Biochemist: The target is the ribonuclease VapC from Devosia. Target sequence: MIGVDTNVLVRVFVDEAPEQTSAALHLLSGLSQDNPAFVGTIVLIELAWVLKRSYGFDDNAILAAVDSLLESANIEIEHADMVQAAVSTAHEHGSDLADSLIALSAVAAGASKVVTFDKNAAKRIAGMELLA
The binder we start from, and our first reference, is a small helical protein. Starting sequence: MEDEKIKKALKKAVKKFAKYFPEEVKGFDVEEFLEDEDITVEDGVEFGKKMAKESGSKEIANIFFLKFLFYASSDEELGKLAKELLAKYRAEQ

This is the structural model for those sequences.
């Protein structure tokens, strides 16, 4: 099992550096159920942010990208069930994936709520409350 | 048997793509595609090219080809074909 950093996944989804893209796709083709890639939750949050801010992906494109990783037999996602729930919730409510992960991870830790200054997050995400 | 795996992977990729890109697939009859027993890899490539045109985004269409690649990757020959098709698509952009 090998860990995959954010920039490797960026090269998979964004064809901007052909040599790095070729290396990233070669890595993915060499994976197996006995030798999968590992993708941590921190990496997924960073990926979502980079795709949005640096490459102009909208929320649905980000969700579709993360869903592709979840659907891969040879990629192990840290807390995969929670990530899948976050993707589904974010898609259903038209909300940010990272905010859904923040809320779900806080609930998993036993938090009663998450406080935020983000009016849209507080409105759309169960368990988030505006701090006014 | 490989044709059945290809058809399954293509249909799954189209279905999941359409879930996230409903506006982009609006001019494409997704239901007819999913019910068609005779779809081919070429039909999948044409879908991806149409999505690039409708979205104006090569990155959005790239997501479709990657979904197909990930679904096909459990079979070595299909995975190789899917990588070749993705590489061809990217080179034509």
All structures and binding outcomes here are computational estimates, and none has been measured. First variant: F21P + R90L. In the reference, F21, in a loop, lies against the target's N60, A61 and A64. R90, in helix 6, packs on the target's D15, and its side chain hydrogen-bonds to the backbone of V12. Is F21P + R90L expected to be affinity-enhancing or affinity-reducing?

Structural biologist: Expected to be reducing, by a large margin. The model finds no trustworthy placement for this variant, so there are no new contacts to read. One likely factor is that leucine at 90 cannot make the polar contacts arginine made, but the two mutations aren't separated. The reference stays as it was.

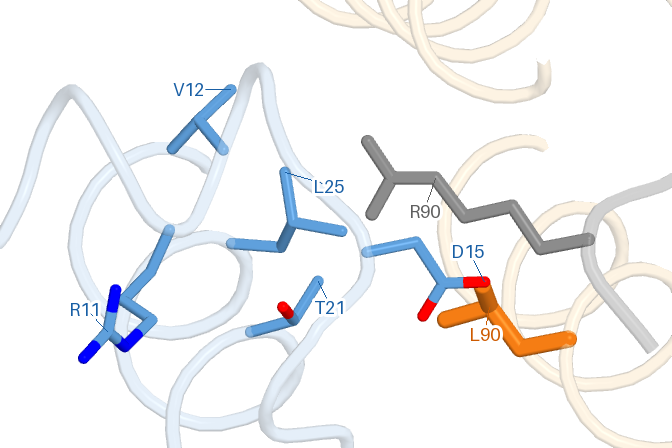
Close-up of R90L, with the old side chain in gray, the new one in orange and the target's residues, including V12 and D15, in blue. Dashes in these pictures mark polar contacts in a single prediction; the discussion ignores those that don't recur across predictions.

Biochemist: Next, F21M + F70L. F21 has the same three target neighbors as before. F70, in helix 5, sits among the target's L28, S68, S72 and I75. Is binding to the target preserved in the F21M + F70L variant?

Structural biologist: No, it's predicted to be much reduced, and again the pose can't be trusted. Both mutations swap an aromatic ring for a flexible aliphatic chain, which probably fills those sites less well. Which one matters more is unknown. The reference is unchanged.

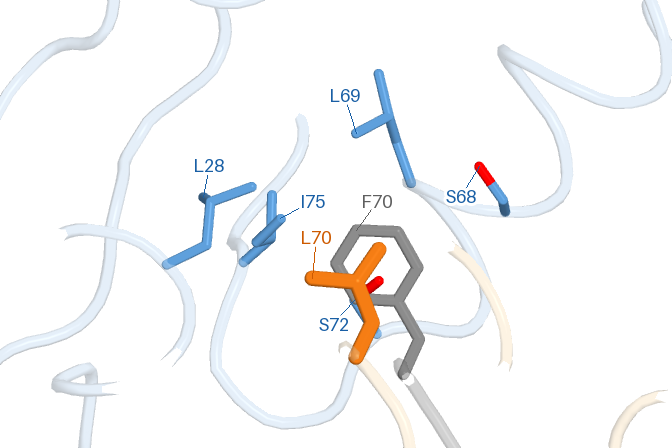
Close-up of F70L, with the target's L28, S68, L69, S72 and I75.

Biochemist: Now K19L + F21D + F70Y. K19, in helix 1, packs on the target's H91 and hydrogen-bonds to it through its own backbone. F21 and F70 are placed as before. Tell me whether K19L + F21D + F70Y affects how the binder binds the target.

Structural biologist: It seems to: predicted binding weakens greatly, without a reliable pose. F21D puts a charge where a ring lay against two alanines, which is a plausible cause. F70Y is a milder change, but nothing here clears it or blames it. We keep the reference.

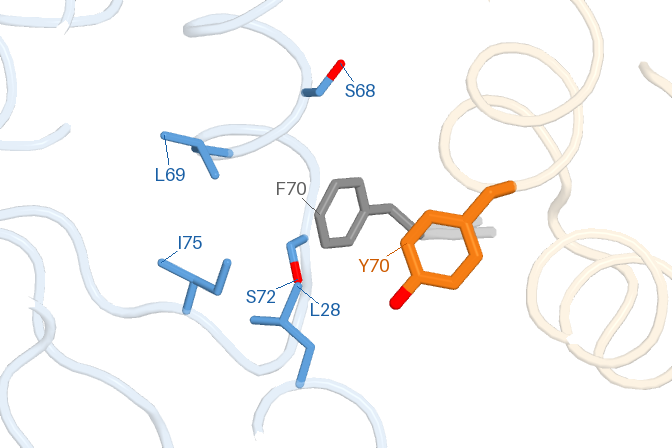
Close-up of F70Y, laid onto the earlier design's pose, with the target's L28, S68, L69, S72 and I75.

Biochemist: Then K12R + V45A + G79K. K12, in helix 1, forms a salt bridge with the target's E71. V45, in helix 4, and G79, in helix 6, have no steady contact with the target. Is this variant expected to be affinity-enhancing or affinity-reducing?

Structural biologist: Expected to be enhancing, and strongly. R12 keeps the salt bridge to E71, and A45 still touches nothing on the target. K79 is the visible gain: it packs on the target's S29, and its side chain hydrogen-bonds to the backbone of S29 and L31. A long polar side chain probably reaches a loop that glycine could not, though the three mutations were made together. All three carry forward into the new reference.

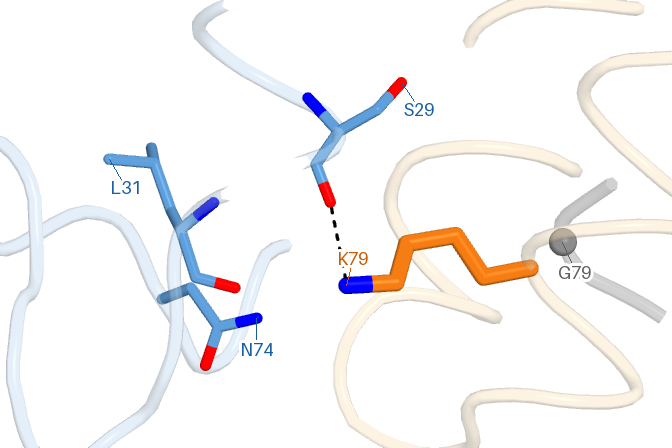
Close-up of G79K, with the target's S29, L31 and N74.

Biochemist: On that reference, R12K + L69A + K83P. R12 holds the salt bridge to the target's E71, L69 in helix 5 only grazes L25, and K83 in helix 6 packs on S29. Is binding to the target preserved in this variant?

Structural biologist: No, it's predicted to be much reduced. K12 keeps the salt bridge, A69 loses its slight contact, and P83 only just reaches L25 and S29. F70 also loses the target's I75, and S73 loses its hydrogen bonds to S72 and N74. Proline tends to disrupt helices, so K83P is a reasonable suspect, but not a proven one. The reference stands.

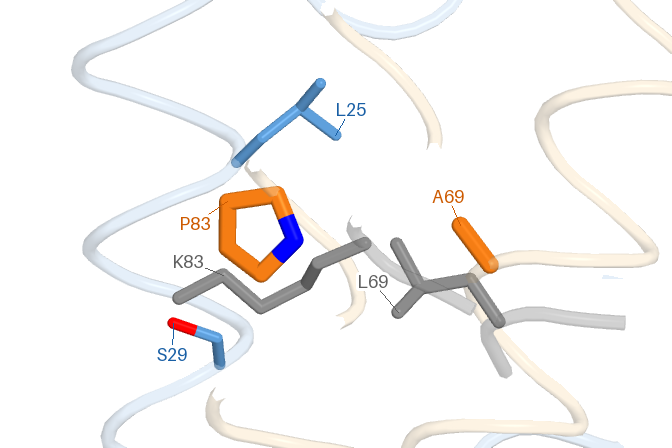
Close-up of K83P and L69A, with the target's L25 and S29.

Biochemist: Consider K67I + K79T. K67, in helix 5, forms a salt bridge with the target's D67, hydrogen-bonds to S68 and to the backbone of A64, and packs on both. K79 holds S29 and L31 as described. Tell me whether K67I + K79T affects how the binder binds the target.

Structural biologist: It seems to: predicted binding weakens, though less drastically than in the earlier failures. The binder settles in a different pose, where I67 has no steady contact and T79 only brushes the target's D67. Losing two lysines' polar contacts may have loosened the original placement. The reference is retained.

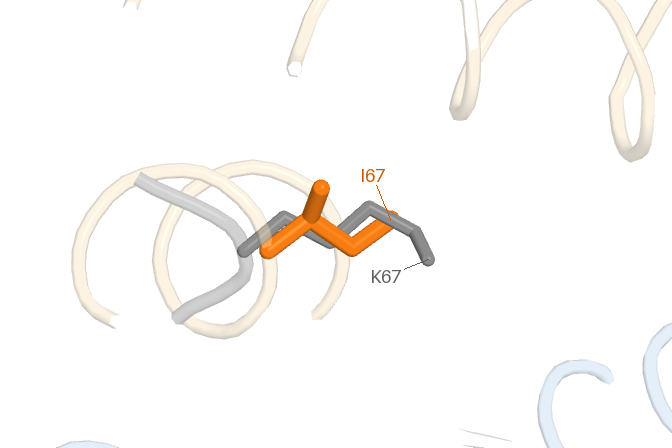
Close-up of K67I, with the old binder laid onto the new pose and no target residue near enough to be drawn.

Biochemist: Next is S73E + R90N. S73, near the end of helix 5, hydrogen-bonds to the target's S72, A73 and N74. R90 forms a salt bridge with D15 and packs on L25 in this reference. Is S73E + R90N expected to be affinity-enhancing or affinity-reducing?

Structural biologist: Expected to be strongly reducing, with no dependable pose. Asparagine is uncharged, so it cannot replace arginine's salt bridge to D15. That may contribute, but S73E could matter just as much. The reference doesn't change.

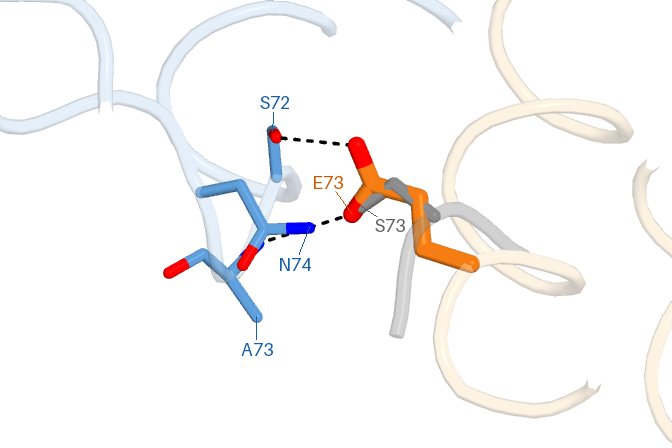
Close-up of S73E, with the target's S72, A73 and N74.

Biochemist: What about L66F + L86Y? L66, in helix 5, packs on the target's V12 and F13, and L86, in helix 6, on L25. Is binding to the target preserved?

Structural biologist: No, the model has it much reduced. Yet F66 still covers V12 and F13 and adds S68 and L69, while Y86 stays on L25. Nearby, K67 loses its packing on A64 and its hydrogen bond to S68, and F70 loses S68. The bulkier rings may crowd their neighbors, but the contacts only partly explain so large a drop. The reference holds.

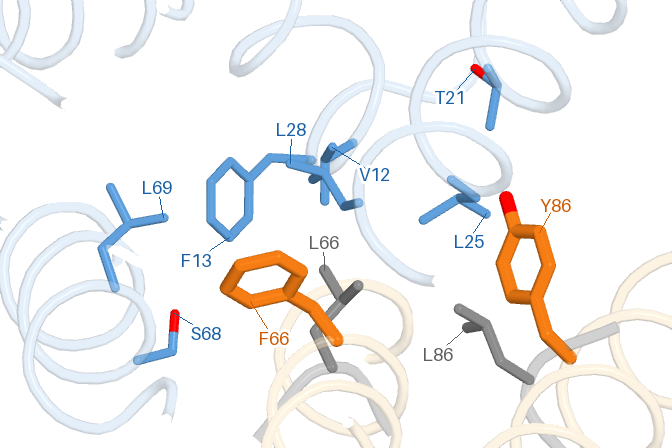
Close-up of L66F and L86Y, with target residues including V12, F13, L25, S68 and L69.

Biochemist: Now K16E + K19F + Y71K. K16, in helix 1, forms salt bridges with the target's D67 and E71. K19 contacts H91, and Y71, in helix 5, only grazes E71. Tell me whether this variant changes how the binder binds the target.

Structural biologist: It seems to: binding is predicted to weaken greatly. F19 keeps the H91 contacts and K71 gains a salt bridge to E71, but E16 now sits near two acidic target residues. That like-charge repulsion is the likeliest problem. K67 also loses its contacts with A64 and S68. We stay with the reference.

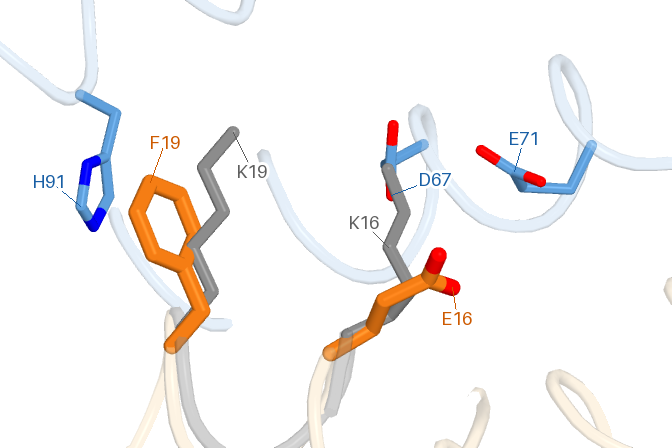
Close-up of K16E and K19F, with the target's D67, E71 and H91.

Biochemist: Then E59N + K83L. E59, in helix 5, packs on the target's F57, and K83 on S29. Is E59N + K83L expected to be affinity-enhancing or affinity-reducing?

Structural biologist: Expected to be enhancing, by a clear margin. N59 still packs on F57 and L83 on S29, and Y71 now packs on E71. Those contacts are nearly the same as before, so they don't really explain the gain. Both mutations join the reference.

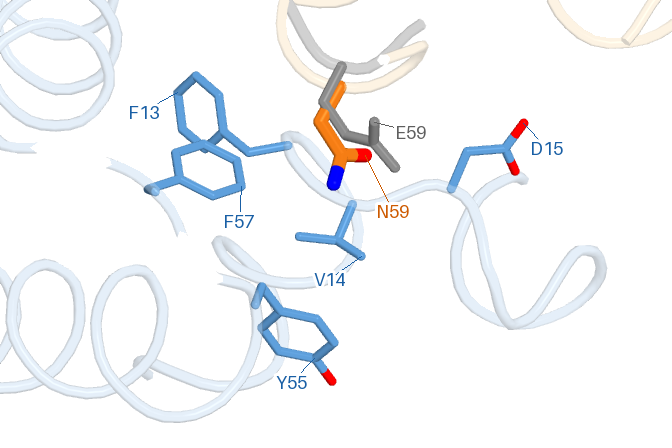
Close-up of E59N, with target residues including F13, D15 and F57.

Biochemist: On the updated reference, L66Y + R90Y. L66 packs on the target's V12 and F13. R90 packs on D15 and hydrogen-bonds to the backbone of V12. Is binding to the target preserved in this variant?

Structural biologist: No, it's predicted to be much reduced. Y66 loses steady contact with the target. Y90 stays on D15 with a hydrogen bond but gives up V12, and K67 again loses A64 and S68. Tyrosine's polar hydroxyl probably suits the greasy V12 and F13 site poorly. The reference stays put.

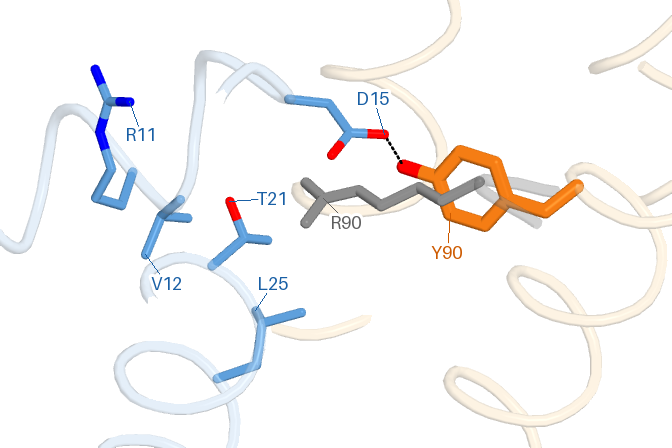
Close-up of R90Y, with the target's R11, V12, D15, T21 and L25.

Biochemist: Next, K16H + Y20K + K67M. K16 pairs with the target's D67 and E71. Y20, in helix 1, packs on L63, A64, D67 and H91, and its backbone hydrogen-bonds to N60. K67 contacts A64, D67 and S68. Tell me whether this variant affects how the binder binds the target.

Structural biologist: It seems to: predicted binding weakens greatly. H16 keeps D67 but not E71. K20 gains a salt bridge to D67 but loses N60, L63 and H91, while M67 barely meets A64 and S68. K19 also comes away from H91. Lysine has no ring to cover the surface Y20 covered, which may be part of the loss. The reference is kept.

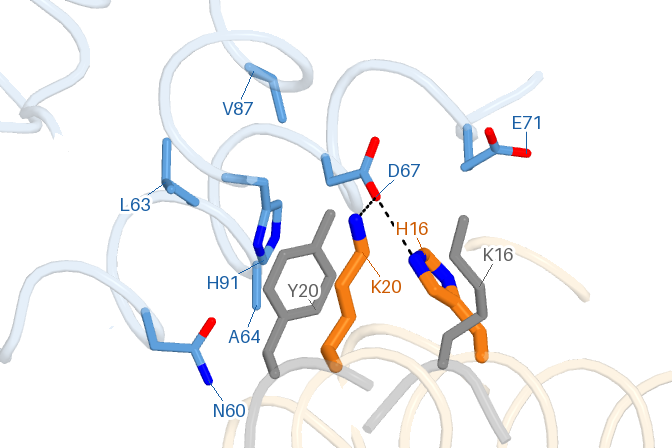
Close-up of Y20K and K16H, with target residues including N60, L63, D67, E71 and H91.

Biochemist: Consider A9V + K67F + Y71S. A9, in helix 1, has no steady target contact. K67 has its salt bridge to the target's D67 and its contacts with A64 and S68, and Y71 packs on E71. Is this variant expected to be affinity-enhancing or affinity-reducing?

Structural biologist: Expected to be enhancing, clearly. F67 gives up the salt bridge but packs on A64, D67, S68 and E71. S71 hydrogen-bonds to E71, and V9 still touches nothing on the target. K16 now also packs on D67, Y20 hydrogen-bonds to it, and F70 reaches E71. The broad ring at 67 probably covers more surface than lysine did, though the mutations aren't separated. All three enter the reference.

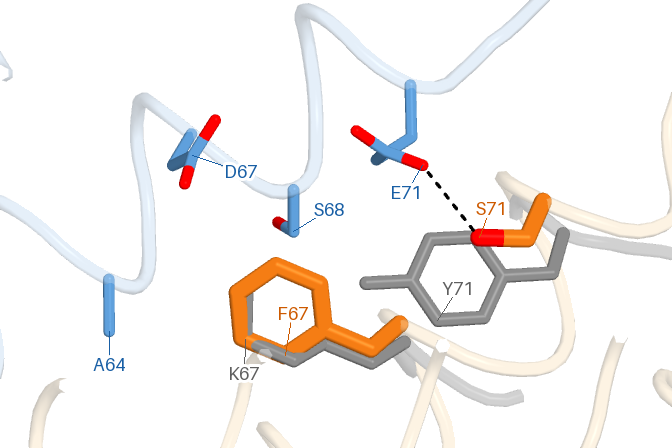
Close-up of K67F and Y71S, with the target's A64, D67, S68 and E71.

Biochemist: From there, K16Y + S73E + E76Y. K16 has its salt bridges to the target's D67 and E71, S73 its hydrogen bonds to S72, A73 and N74, and E76, in helix 6, only grazes L31. Is binding to the target preserved?

Structural biologist: No, the prediction is a large reduction. Y16 packs on and hydrogen-bonds to E71 but loses D67, E73 just touches N74, and Y76 has no steady contact. R90 gains a salt bridge to D15, which evidently doesn't compensate. Glutamate seems a poor substitute for the small serine's hydrogen bonds, though the mutations came together. The reference remains.

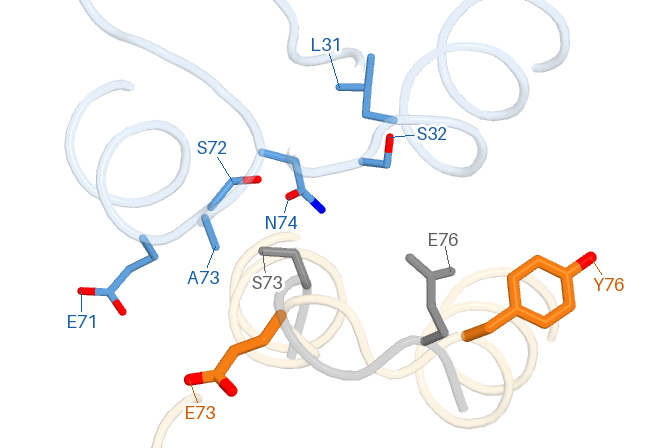
Close-up of S73E and E76Y, with target residues including L31, S72, A73 and N74.

Biochemist: Now R12F + K16Y. R12 forms a salt bridge with the target's E71, and K16 with D67 and E71. Tell me whether R12F + K16Y affects how the binder binds the target.

Structural biologist: It seems to: predicted binding weakens, though not as severely as in many others. F12 packs on E71, Y16 hardly meets D67 or E71, and both F67 and S71 lose E71. The likely reason is that two positive charges facing acidic residues are gone. The reference is unaltered.

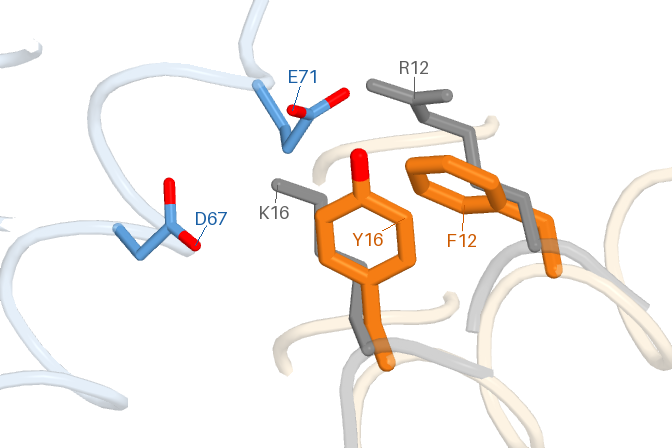
Close-up of K16Y and R12F, with the target's D67 and E71.

Biochemist: Then K16L + I63G + L66V. K16 is as before. I63, in helix 5, packs on the target's A61 and A64, and L66 on V12 and F13. Is this variant expected to be affinity-enhancing or affinity-reducing?

Structural biologist: Expected to be strongly reducing. L16 packs on D67 and S68 without any salt bridge, G63 touches nothing, and V66 keeps V12 and F13. K19 picks up a salt bridge to D67, but F67 loses both D67 and E71. Glycine has no side chain to cover the alanines, a plausible part of the loss alongside the missing charge at 16. The reference carries on.

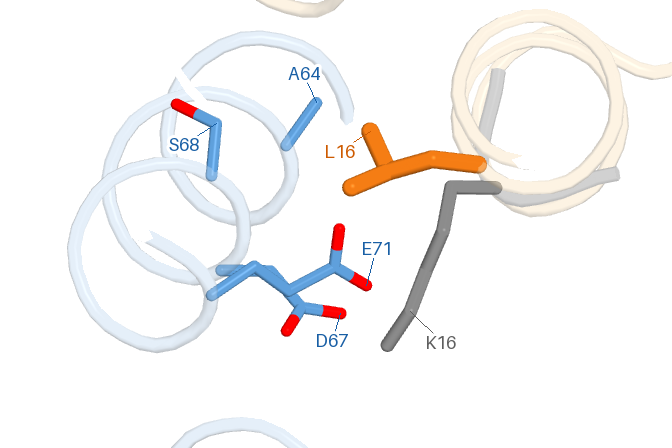
Close-up of K16L, with the target's A64, D67, S68 and E71.

Biochemist: Next, L66M + L86E. L66 packs on the target's V12 and F13, and L86 on L25. Is binding to the target preserved in the L66M + L86E variant?

Structural biologist: No, it's predicted to be reduced, by a moderate step. M66 keeps V12 and F13 and adds L25, but E86 barely reaches L25. The side chains of N62 and R90 also lose their hydrogen bonds to the backbone of F13 and V12. A charged glutamate beside a leucine is the more obvious mismatch, though L66M isn't cleared. The reference stays.

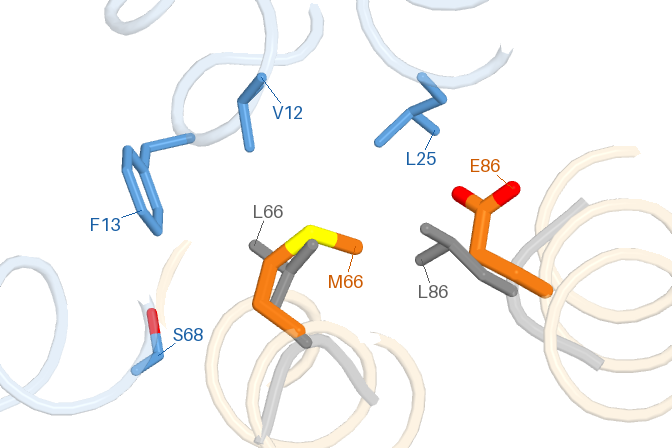
Close-up of L66M and L86E, with the target's V12, F13, L25 and S68.

Biochemist: What about F70P + E76K? F70 now packs on the target's L28, S68, L69, E71, S72 and I75, while E76 grazes L31. Tell me whether F70P + E76K affects how the binder binds the target.

Structural biologist: It seems to: predicted binding weakens greatly, and no pose is reliable. Proline removes the ring and tends to break a helix, so F70P is the likelier culprit, although E76K wasn't tried alone. No change to the reference.

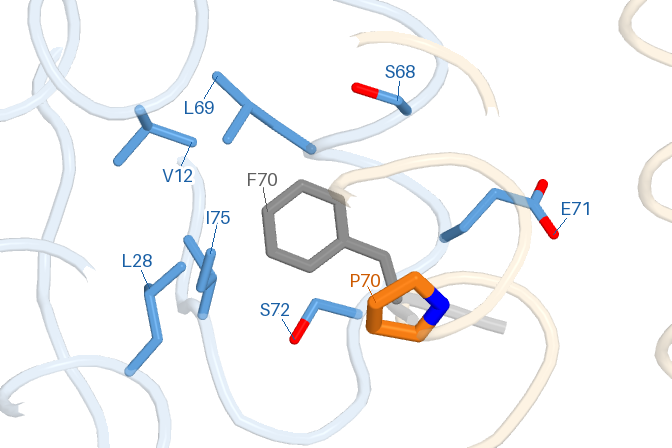
Close-up of F70P, laid onto the earlier design's pose, with target residues including L28, S68, E71, S72 and I75.

Biochemist: And Y20H + F21W + F70N? Y20 contacts the target's N60, L63, A64, D67 and H91, F21 packs on A61 and A64, and F70 is as just described. Is this variant expected to be affinity-enhancing or affinity-reducing?

Structural biologist: Expected to be strongly reducing. H20 keeps all of Y20's contacts, and W21 even adds N60. N70 hydrogen-bonds to the backbone of S68 but loses L28, L69 and I75. A small polar side chain in that greasy pocket is the probable weak point, though K16 also loses D67 and K19 no longer packs on H91. The reference is not replaced.

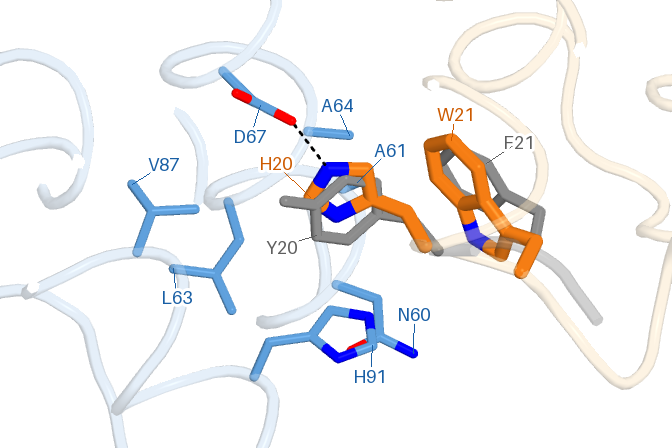
Close-up of Y20H and F21W, with target residues including N60, A61, A64, D67 and H91.

Biochemist: So which design finishes as the best, and what does it carry?

Structural biologist: The A9V + K67F + Y71S variant, which also holds K12R, V45A, G79K, E59N and K83L. It is predicted to bind far better than the starting design. Final sequence: MEDEKIKKVLKRAVKKFAKYFPEEVKGFDVEEFLEDEDITVEDGAEFGKKMAKESGSKNIANIFFLFFLFSASSDEELKKLALELLAKYRAEQ

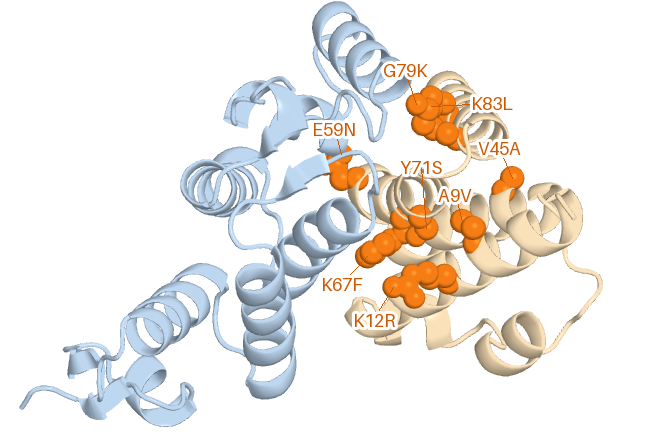
The whole final complex, with the target in pale blue, the binder in pale orange and the side chains that differ from the start as orange spheres.

Biochemist: What does this target want from a binder?

Structural biologist: The predictions favor positive charge in helix 1 facing the target's acidic D67 and E71. At 16, every replacement for lysine came with a loss, whether acidic, aromatic, aliphatic or histidine. At 12, lysine and arginine both hold the salt bridge to E71. Y20 and F21 are best left aromatic, and even then H20 and W21 appeared in a losing combination.

In helix 5, keep phenylalanine at 70: leucine, tyrosine, proline and asparagine all sat in losing variants. Keep I63 on the target's alanines and leucine at 66 over V12 and F13, since larger, smaller and more polar substitutes all came with losses. Position 67 favors a broad aromatic ring; isoleucine and methionine lost lysine's contacts without gaining phenylalanine's. Keep 73 small and able to hydrogen-bond, as serine is.

In helix 6, a lysine at 79 can reach the S29 and L31 loop, leucine suits 86 beside L25, and arginine suits 90 near V12 and D15. Avoid acidic residues facing D67 and E71, and be wary of proline within helices 5 and 6. Because every variant combined mutations, these are leanings for each position, not isolated effects.